Researcher: A lone methionine sits among the glutamines of this site on TusB, a sulfurtransferase complex subunit from Shewanella. The binder is an antibody Fv.

Target: MILHHIQTSATSDNALSTCLRYIQAADSILLADDAINALLYQHLRQQLMQYQVFVLQDDVQARGLQEKIDSLSQVQVTIIDYNEFVAQSLQHSKVITW

Starting design: VH: QVQLQESGPGLVKPSETLSLTCTVSGFKVGSHHGHWVRQAPGKGLEWLGVIKLKGRTLYNTPFTSRLTISVDTSKNQFSLKLSSVTAADTAVYYCARSDGQYFDHWGQGTLVTVSS VL: EIVLTQSPDFQSVTPKEKVTITCRASQSVYKYLHWYQQKPDQSPKLLIKHASELASGIPSRFSGSGSGTDFTLTINSLEAEDAATYYCQQYLNFRATFGQGTKLEIK

A model of the two together, with the target as the first chain:
Amino acid sequence: MILHHIQTSATSDNALSTCLRYIQAADSILLADDAINALLYQHLRQQLMQYQVFVLQDDVQARGLQEKIDSLSQVQVTIIDYNEFVAQSLQHSKVITW
Amino acid sequence: QVQLQESGPGLVKPSETLSLTCTVSGFKVGSHHGHWVRQAPGKGLEWLGVIKLKGRTLYNTPFTSRLTISVDTSKNQFSLKLSSVTAADTAVYYCARSDGQYFDHWGQGTLVTVSS
Amino acid sequence: EIVLTQSPDFQSVTPKEKVTITCRASQSVYKYLHWYQQKPDQSPKLLIKHASELASGIPSRFSGSGSGTDFTLTINSLEAEDAATYYCQQYLNFRATFGQGTKLEIK
Repeated sequence: MILHHIQTSATSDNALSTCLRYIQAADSILLADDAINALLYQHLRQQLMQYQVFVLQDDVQARGLQEKIDSLSQVQVTIIDYNEFVAQSLQHSKVITW
Repeated sequence: QVQLQESGPGLVKPSETLSLTCTVSGFKVGSHHGHWVRQAPGKGLEWLGVIKLKGRTLYNTPFTSRLTISVDTSKNQFSLKLSSVTAADTAVYYCARSDGQYFDHWGQGTLVTVSS
Repeated sequence: EIVLTQSPDFQSVTPKEKVTITCRASQSVYKYLHWYQQKPDQSPKLLIKHASELASGIPSRFSGSGSGTDFTLTINSLEAEDAATYYCQQYLNFRATFGQGTKLEIK
């Protein structure tokens, strides 16, 4: 059970798309920094909806995305703080940054 | 308008397989997670399992050996099979969908009685 | 497995009273704790989502609060129609659990 860590925008590189080709059903995704913007695109939400998705509260606040993320209907997005991210990292067998 | 409706036999004999179908309208089964929840008479809600995107399932631990949840996208349905039933499986069975992390729509429920 | 424990199991209440029901999670569910009302012979009905957000069509006398492990459902001025059983629920990591239920009856 792997936690996949994505830090860059889906529009700037292939990190998320590459992750999605190798991710397994029990794995989780953390969208950090500009990667959080993937949630604004329907076609990416449709690919993410089958996985547990975490985002950091500080990244959400910095981008003004709280209400948008809370309104998402099909994606299971969990907003966590840094301590909760550390706890999640310890619950997974490893973390891969893409 | 989102609707879910359970259907299937109301009476099942011990040791046989309980089989129910949830017919949905107002959304496509592949667009939301589908759930089965049951409630024994006078008891609380018990989550049985979920069917997710592309038919992947997760079952509540006590049911992993007896429970099968499946989807038929052409009929816009998902289904429950519970094998080797006993009187303890007598309950009202609900199908529901989740919207993110909460169950926003429920079927009306169907009573299934397990009796010889 | 995330266990949700409600308190009390049963409460006999007078109309117009303020009622509180608690739900405690065995581990953090962040804000992702939801409340349902179930009247006799009916399906559960969503009341509160994300700990404190009222579901569509729910009267403002209902409110929710909490985060992490401790959550509260409040009915500020109980009406006779609020006699029902109330459940908390979470669905993290695609495994849902419900609290055992709290039954409210009118005195």

How should I read the results?

Modeller: The structures and the effect of every substitution come from computed predictions, not measurements. Binder residues are marked heavy or light, and unmarked ones are the target's. Numbering is sequential along each chain, not by an antibody scheme. Each round is compared with the template, the best design so far.

Researcher: What comes of heavy Ser31Met with light Tyr30Trp, Tyr32Arg and Tyr91Phe?

Modeller: It scores far below the starting design. Originally, light Tyr30 and Tyr32 in CDR-L1 lie against the target strand around Thr78, while the backbones of heavy Ser31 and light Tyr91 hydrogen-bond to Gln74 and Gln76, respectively. The variant cannot be placed reliably, and no single substitution can be blamed.

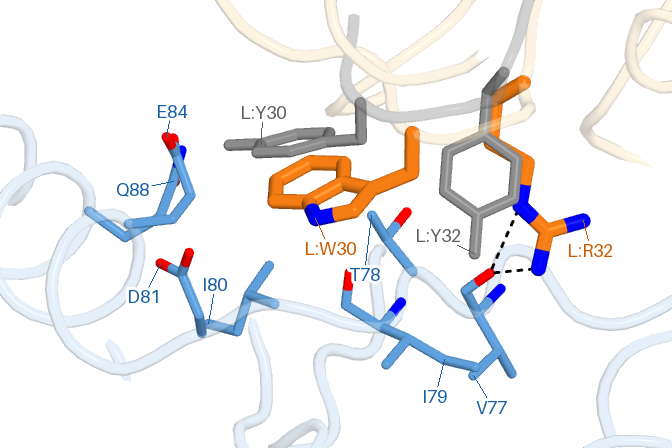
Light Tyr30Trp and Tyr32Arg near Thr78, Ile80 and Glu84, with old side chains gray, new ones orange and target residues blue. The close-ups each come from a single predicted structure, whose polar contacts are dashed; the discussion ignores those that don't recur across predictions.

Researcher: And light Asn93Phe, in CDR-L3?

Modeller: That is predicted to strengthen binding, and it becomes the template. The backbone hydrogen bond to Gln52 stays and the one to Gln76 goes, but the new ring rests against Gln52 and Phe54. Covering an aromatic patch probably outweighs the lost bond.

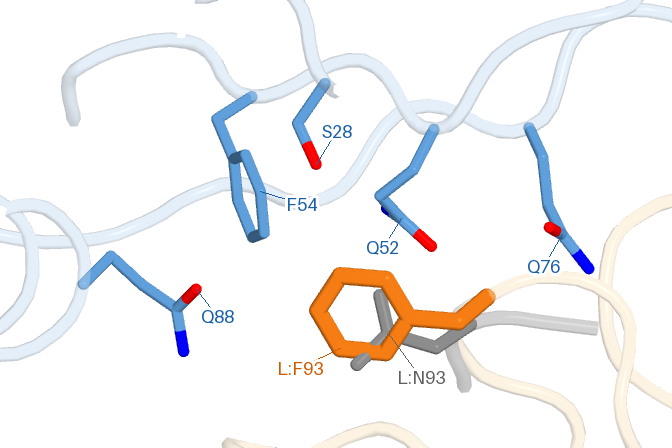
Light Asn93Phe beside Gln52, Phe54 and Gln76.

Researcher: What about heavy His32Asn, Leu53Pro and Gly100Arg with light Ser28Asn?

Modeller: The set scores above the template and is carried forward. In CDR-H3, heavy Gly100 has a backbone-to-backbone bond with Ser73; arginine instead bonds to the backbone of Asp70 and leans on Leu72. Light Asn28 adds a hydrogen bond to Glu84 where serine has no steady contact. Heavy Pro53 touches Met49 as leucine does, and heavy position 32 holds nothing steadily either way. The new contacts plausibly help, though this round cannot separate them.

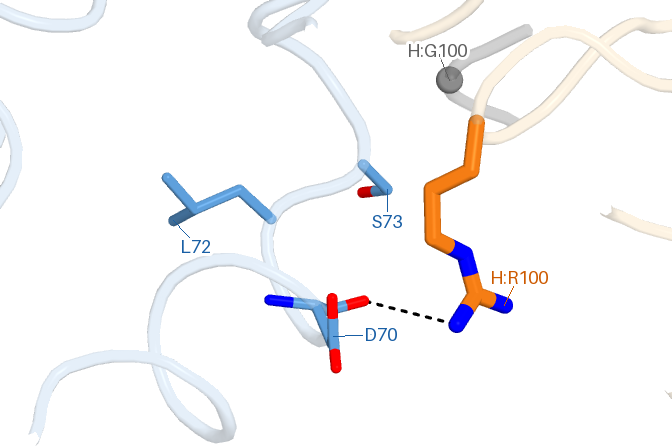
Heavy Gly100Arg with Asp70, Leu72 and Ser73.

Researcher: How does heavy Ser31Gly fare with light Tyr32Thr, Phe93Gln and Phe94Tyr?

Modeller: It scores far below the template, with no dependable bound arrangement. It removes the light-chain rings lying on Thr78 and Phe54, adds a hydroxyl to the ring beside Tyr51, and loosens the heavy backbone that bonds to Gln74. Lost packing may contribute, but the cause is unresolved.

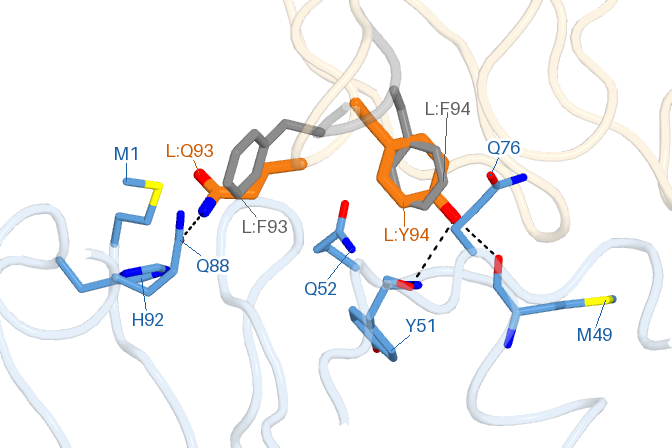
Light Phe94Tyr and Phe93Gln near Tyr51, Gln52 and Gln76.

Researcher: What about heavy Gln101Asn with light Tyr32Glu and Tyr91Asn?

Modeller: Together they are predicted to strengthen binding, and all enter the template. Light Glu32 gives up tyrosine's bond to the Ile79 backbone and hydrogen-bonds to Thr78. The shorter heavy Asn101 releases Thr78 but stays against Gln76, and light Asn91 keeps the backbone bond to Gln76. Heavy Arg100 also gains bonds to the Val75 and Val77 backbones, although heavy Ser31 and Arg56 lose theirs to Gln74 and Gln50. Smaller neighbours may let the arginine settle in.

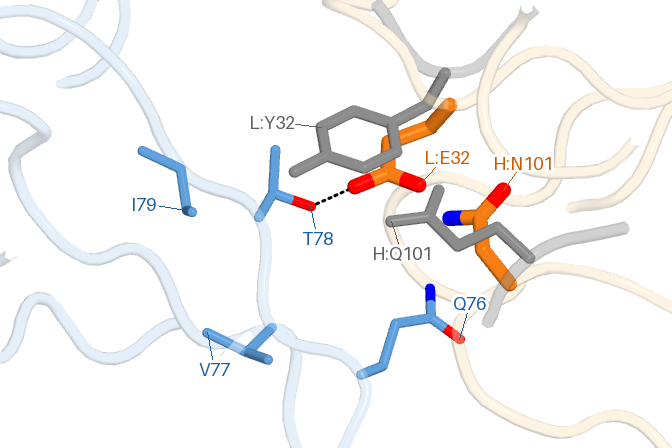
Light Tyr32Glu and heavy Gln101Asn beside Gln76, Thr78 and Ile79.

Researcher: What does heavy Lys52Arg do in CDR-H2?

Modeller: It scores about level, so the template keeps lysine. Lysine bonds to the backbones of Ala25 and Gln50, arginine only to that of Gln50. The Ala25 bond appears dispensable.

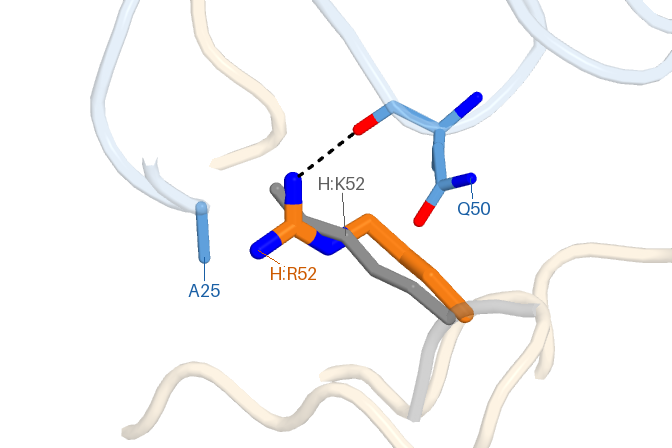
Heavy Lys52Arg with Ala25 and Gln50.

Researcher: And heavy Asp99Glu and Arg100Thr with light Tyr30Leu?

Modeller: Predicted binding weakens greatly. Heavy Asp99 and Arg100 hydrogen-bond to the target backbone between Ile69 and Val77, whereas their replacements only graze that stretch. Light Leu30 still meets Ile80 and Glu84 but loses the Thr78 contact and has no hydroxyl to bond with Gln88. Both chains lose some grip, so either could be responsible.

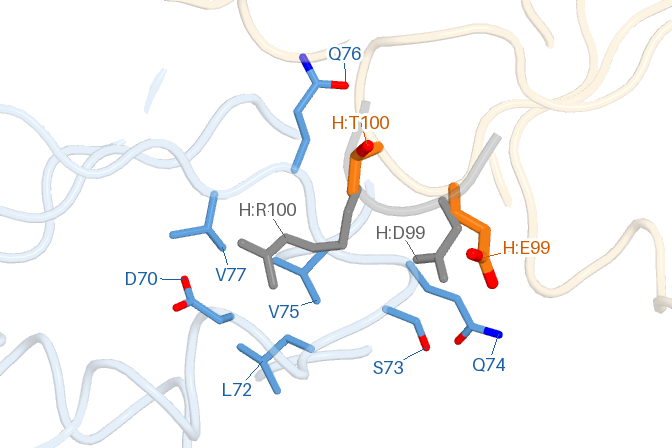
Heavy Arg100Thr and Asp99Glu along Leu72 to Val77.

Researcher: How about light Leu92His, in CDR-L3?

Modeller: It scores far below the template. Leucine just brushes Gln52, Gln76 and Thr78, while histidine lies against Phe54. Across the interface, however, heavy Arg100 loses its hold on Leu72 and Ser73. The local contacts do not explain so large a drop; a shift in how the Fv sits might.

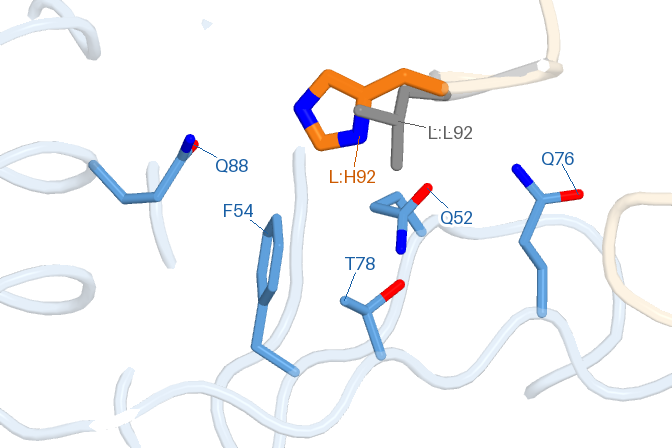
Light Leu92His among Gln52, Phe54, Gln76 and Thr78.

Researcher: What happens with heavy Asn101His?

Modeller: Predicted binding is essentially unchanged, and asparagine stays. Histidine keeps the Gln76 contact and adds hydrogen bonds to Gln76, Thr78 and the Val77 backbone. Meanwhile light Glu32 loses its bond to Thr78, and heavy Arg100 its bond to Val75. The gains and losses seem to cancel.

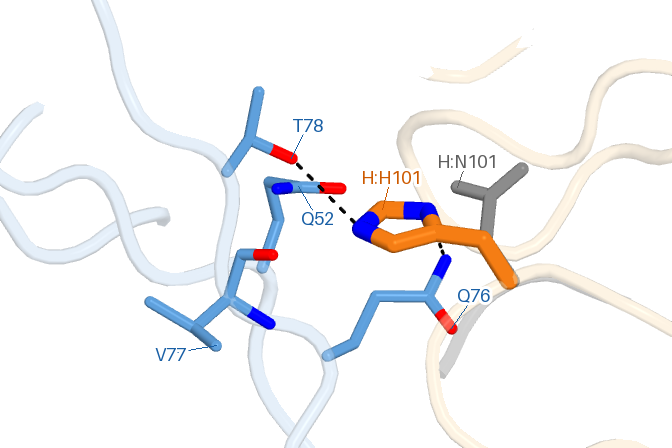
Heavy Asn101His beside Gln76, Val77 and Thr78.

Researcher: And heavy Arg100Ile?

Modeller: That scores below the template. Arginine bonds to the backbones of Ile69, Leu72, Val75 and Val77, whereas isoleucine merely rests on Ser73. Light Glu32 also loses Thr78. Backbone carbonyls where a helix runs into a loop suit a guanidinium group, and a hydrocarbon side chain presumably suffers because it cannot donate hydrogen bonds.

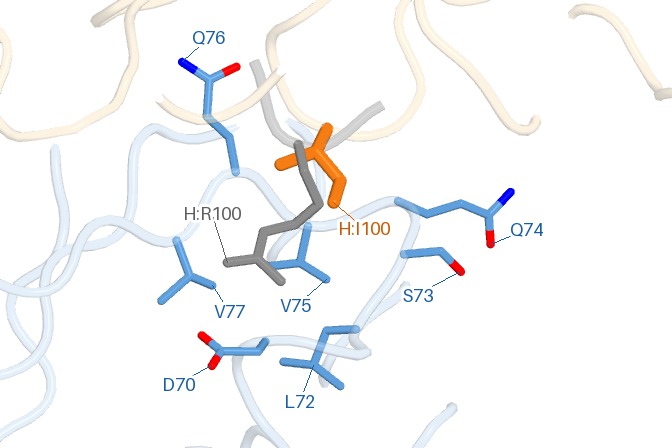
Heavy Arg100Ile with Leu72, Ser73, Val75 and Val77.

Researcher: What does light Tyr30Lys do?

Modeller: It is predicted to weaken binding sharply. Lysine forms a salt bridge with Glu84 and still touches Thr78, but gives up tyrosine's contact with Ile80 and its bond to Gln88. Heavy Arg100 loses contacts too. A charge pair, probably exposed to water, seems a poor exchange for a broad ring spanning strand and helix.

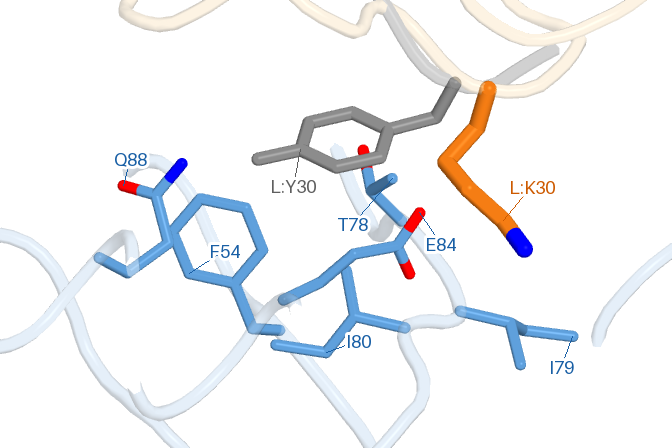
Light Tyr30Lys near Thr78, Ile80, Glu84 and Gln88.

Researcher: What about heavy Asn32Ser, Arg97Tyr and Arg100Met?

Modeller: The combination scores below the template. Heavy Met100 preserves the packing against Leu72 and Ser73 but none of arginine's backbone bonds. Heavy Ser32 drops the bond that asparagine now makes to Gln74, and heavy Tyr97 loses a marginal contact there. Light Glu32 also stops bonding to Thr78. Lost hydrogen bonding is a likely cause, though each substitution's share is unknown.

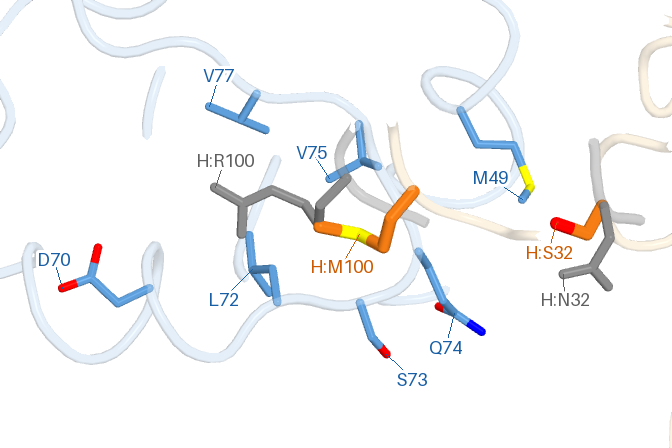
Heavy Arg100Met and Asn32Ser with Met49, Leu72, Ser73 and Gln74.

Researcher: And heavy His33Ile, in CDR-H1?

Modeller: It scores above the template and replaces it. Histidine touches Met49 and bonds to its backbone; isoleucine keeps only the packing. Elsewhere, heavy Arg56 gains a bond to Gln50 and the heavy Asn101 backbone one to Gln76, while heavy Arg100 loses its bond to Val75. An aliphatic side chain may simply suit the greasy methionine better.

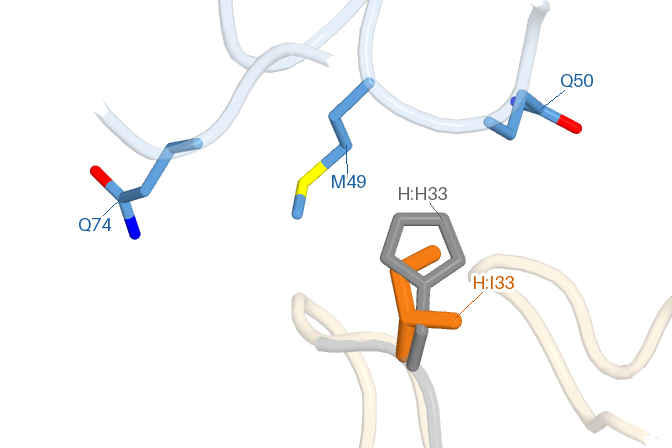
Heavy His33Ile beside Met49, Gln50 and Gln74.

Researcher: How does heavy Asp99Thr fare with light Tyr30Arg, Glu32His and Asn91Thr?

Modeller: It scores far below the new template. The replaced residues hydrogen-bond to Gln74, Gln88, Thr78 and Gln76, respectively, so much of the polar network is altered at once. The variant's placement is too uncertain to say what the new side chains do.

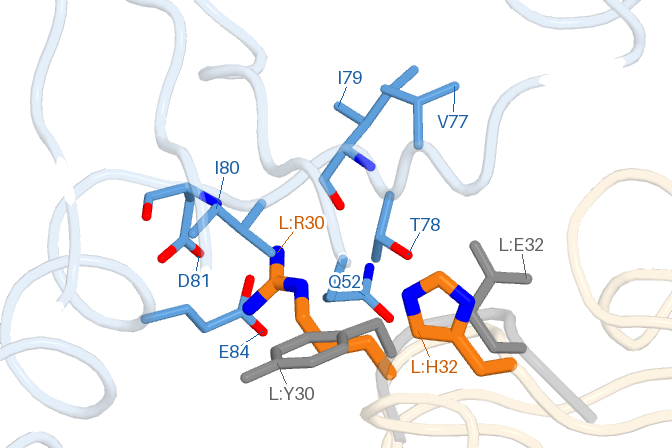
Light Tyr30Arg and Glu32His, laid onto the template's pose, near Thr78, Ile80 and Glu84.

Researcher: What about light Glu32Arg alone?

Modeller: A large weakening of binding is predicted. Arginine abandons Thr78, lying against Gln76 and bonding to the Val77 backbone instead, and heavy CDR-H2 contacts rearrange around Ala25. In the template, heavy Arg100 already bonds to Val77, so another long, positive side chain may crowd or repel it.

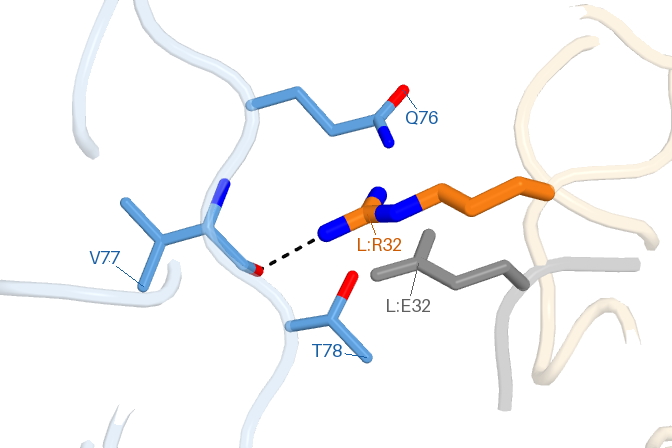
Light Glu32Arg with Gln76, Val77 and Thr78.

Researcher: And heavy Arg100Thr alone?

Modeller: It scores below the template. Threonine touches Ser73 and Val75 but makes none of arginine's backbone bonds, probably because it is too short. The drop is milder than when it accompanies heavy Asp99Glu and light Tyr30Leu, which suggests that those add harm, although the templates differ.

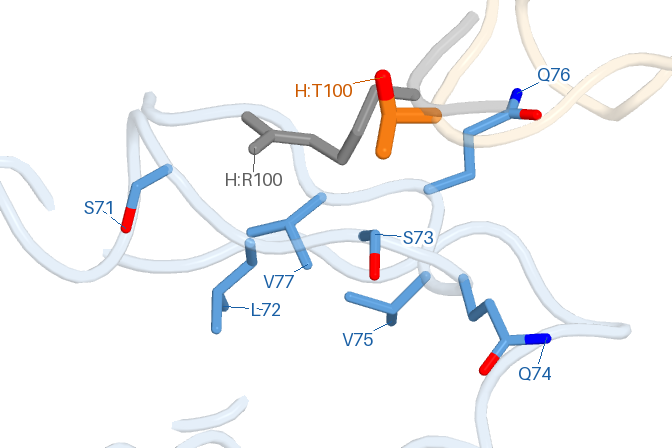
Heavy Arg100Thr near Leu72, Ser73, Val75 and Val77.

Researcher: Which design comes out best overall?

Modeller: The template produced by heavy His33Ile, which scores far above the start and has a confidently predicted interface. It also carries heavy His32Asn, Leu53Pro, Gly100Arg and Gln101Asn, and light Ser28Asn, Tyr32Glu, Tyr91Asn and Asn93Phe.

Final design: VH: QVQLQESGPGLVKPSETLSLTCTVSGFKVGSNIGHWVRQAPGKGLEWLGVIKPKGRTLYNTPFTSRLTISVDTSKNQFSLKLSSVTAADTAVYYCARSDRNYFDHWGQGTLVTVSS VL: EIVLTQSPDFQSVTPKEKVTITCRASQNVYKELHWYQQKPDQSPKLLIKHASELASGIPSRFSGSGSGTDFTLTINSLEAEDAATYYCQQNLFFRATFGQGTKLEIK

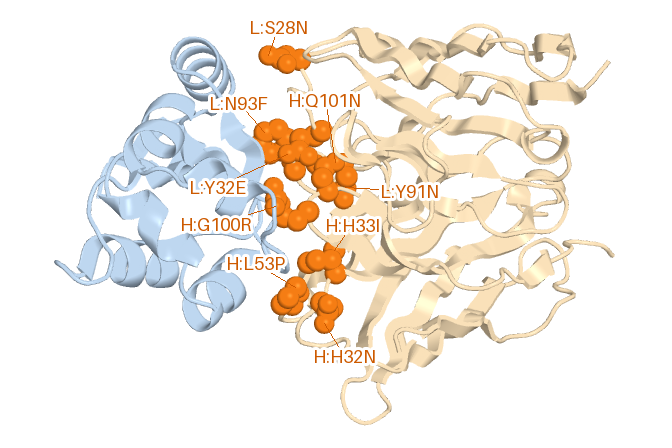
The whole final complex, with the target pale blue, the binder pale orange and side chains that differ from the start as orange spheres.

Researcher: So what does this target want from a binder?

Modeller: The predictions favor a long hydrogen-bond donor, arginine, at heavy 100, reaching the target backbone between Ile69 and Val77. They favor tyrosine at light 30 across Thr78, Ile80, Glu84 and Gln88, phenylalanine at light 93 against Phe54, and isoleucine at heavy 33 against Met49. Glutamate at light 32 suits Thr78, alongside asparagines at light 91 and heavy 101 by Gln76, though their advantage over the starting residues is seen only as a group.

They disfavor short or nonpolar side chains at heavy 100, lysine at light 30, arginine at light 32 and histidine at light 92. An added salt bridge or hydrogen bond need not improve predicted binding when it costs contacts that the interface already has.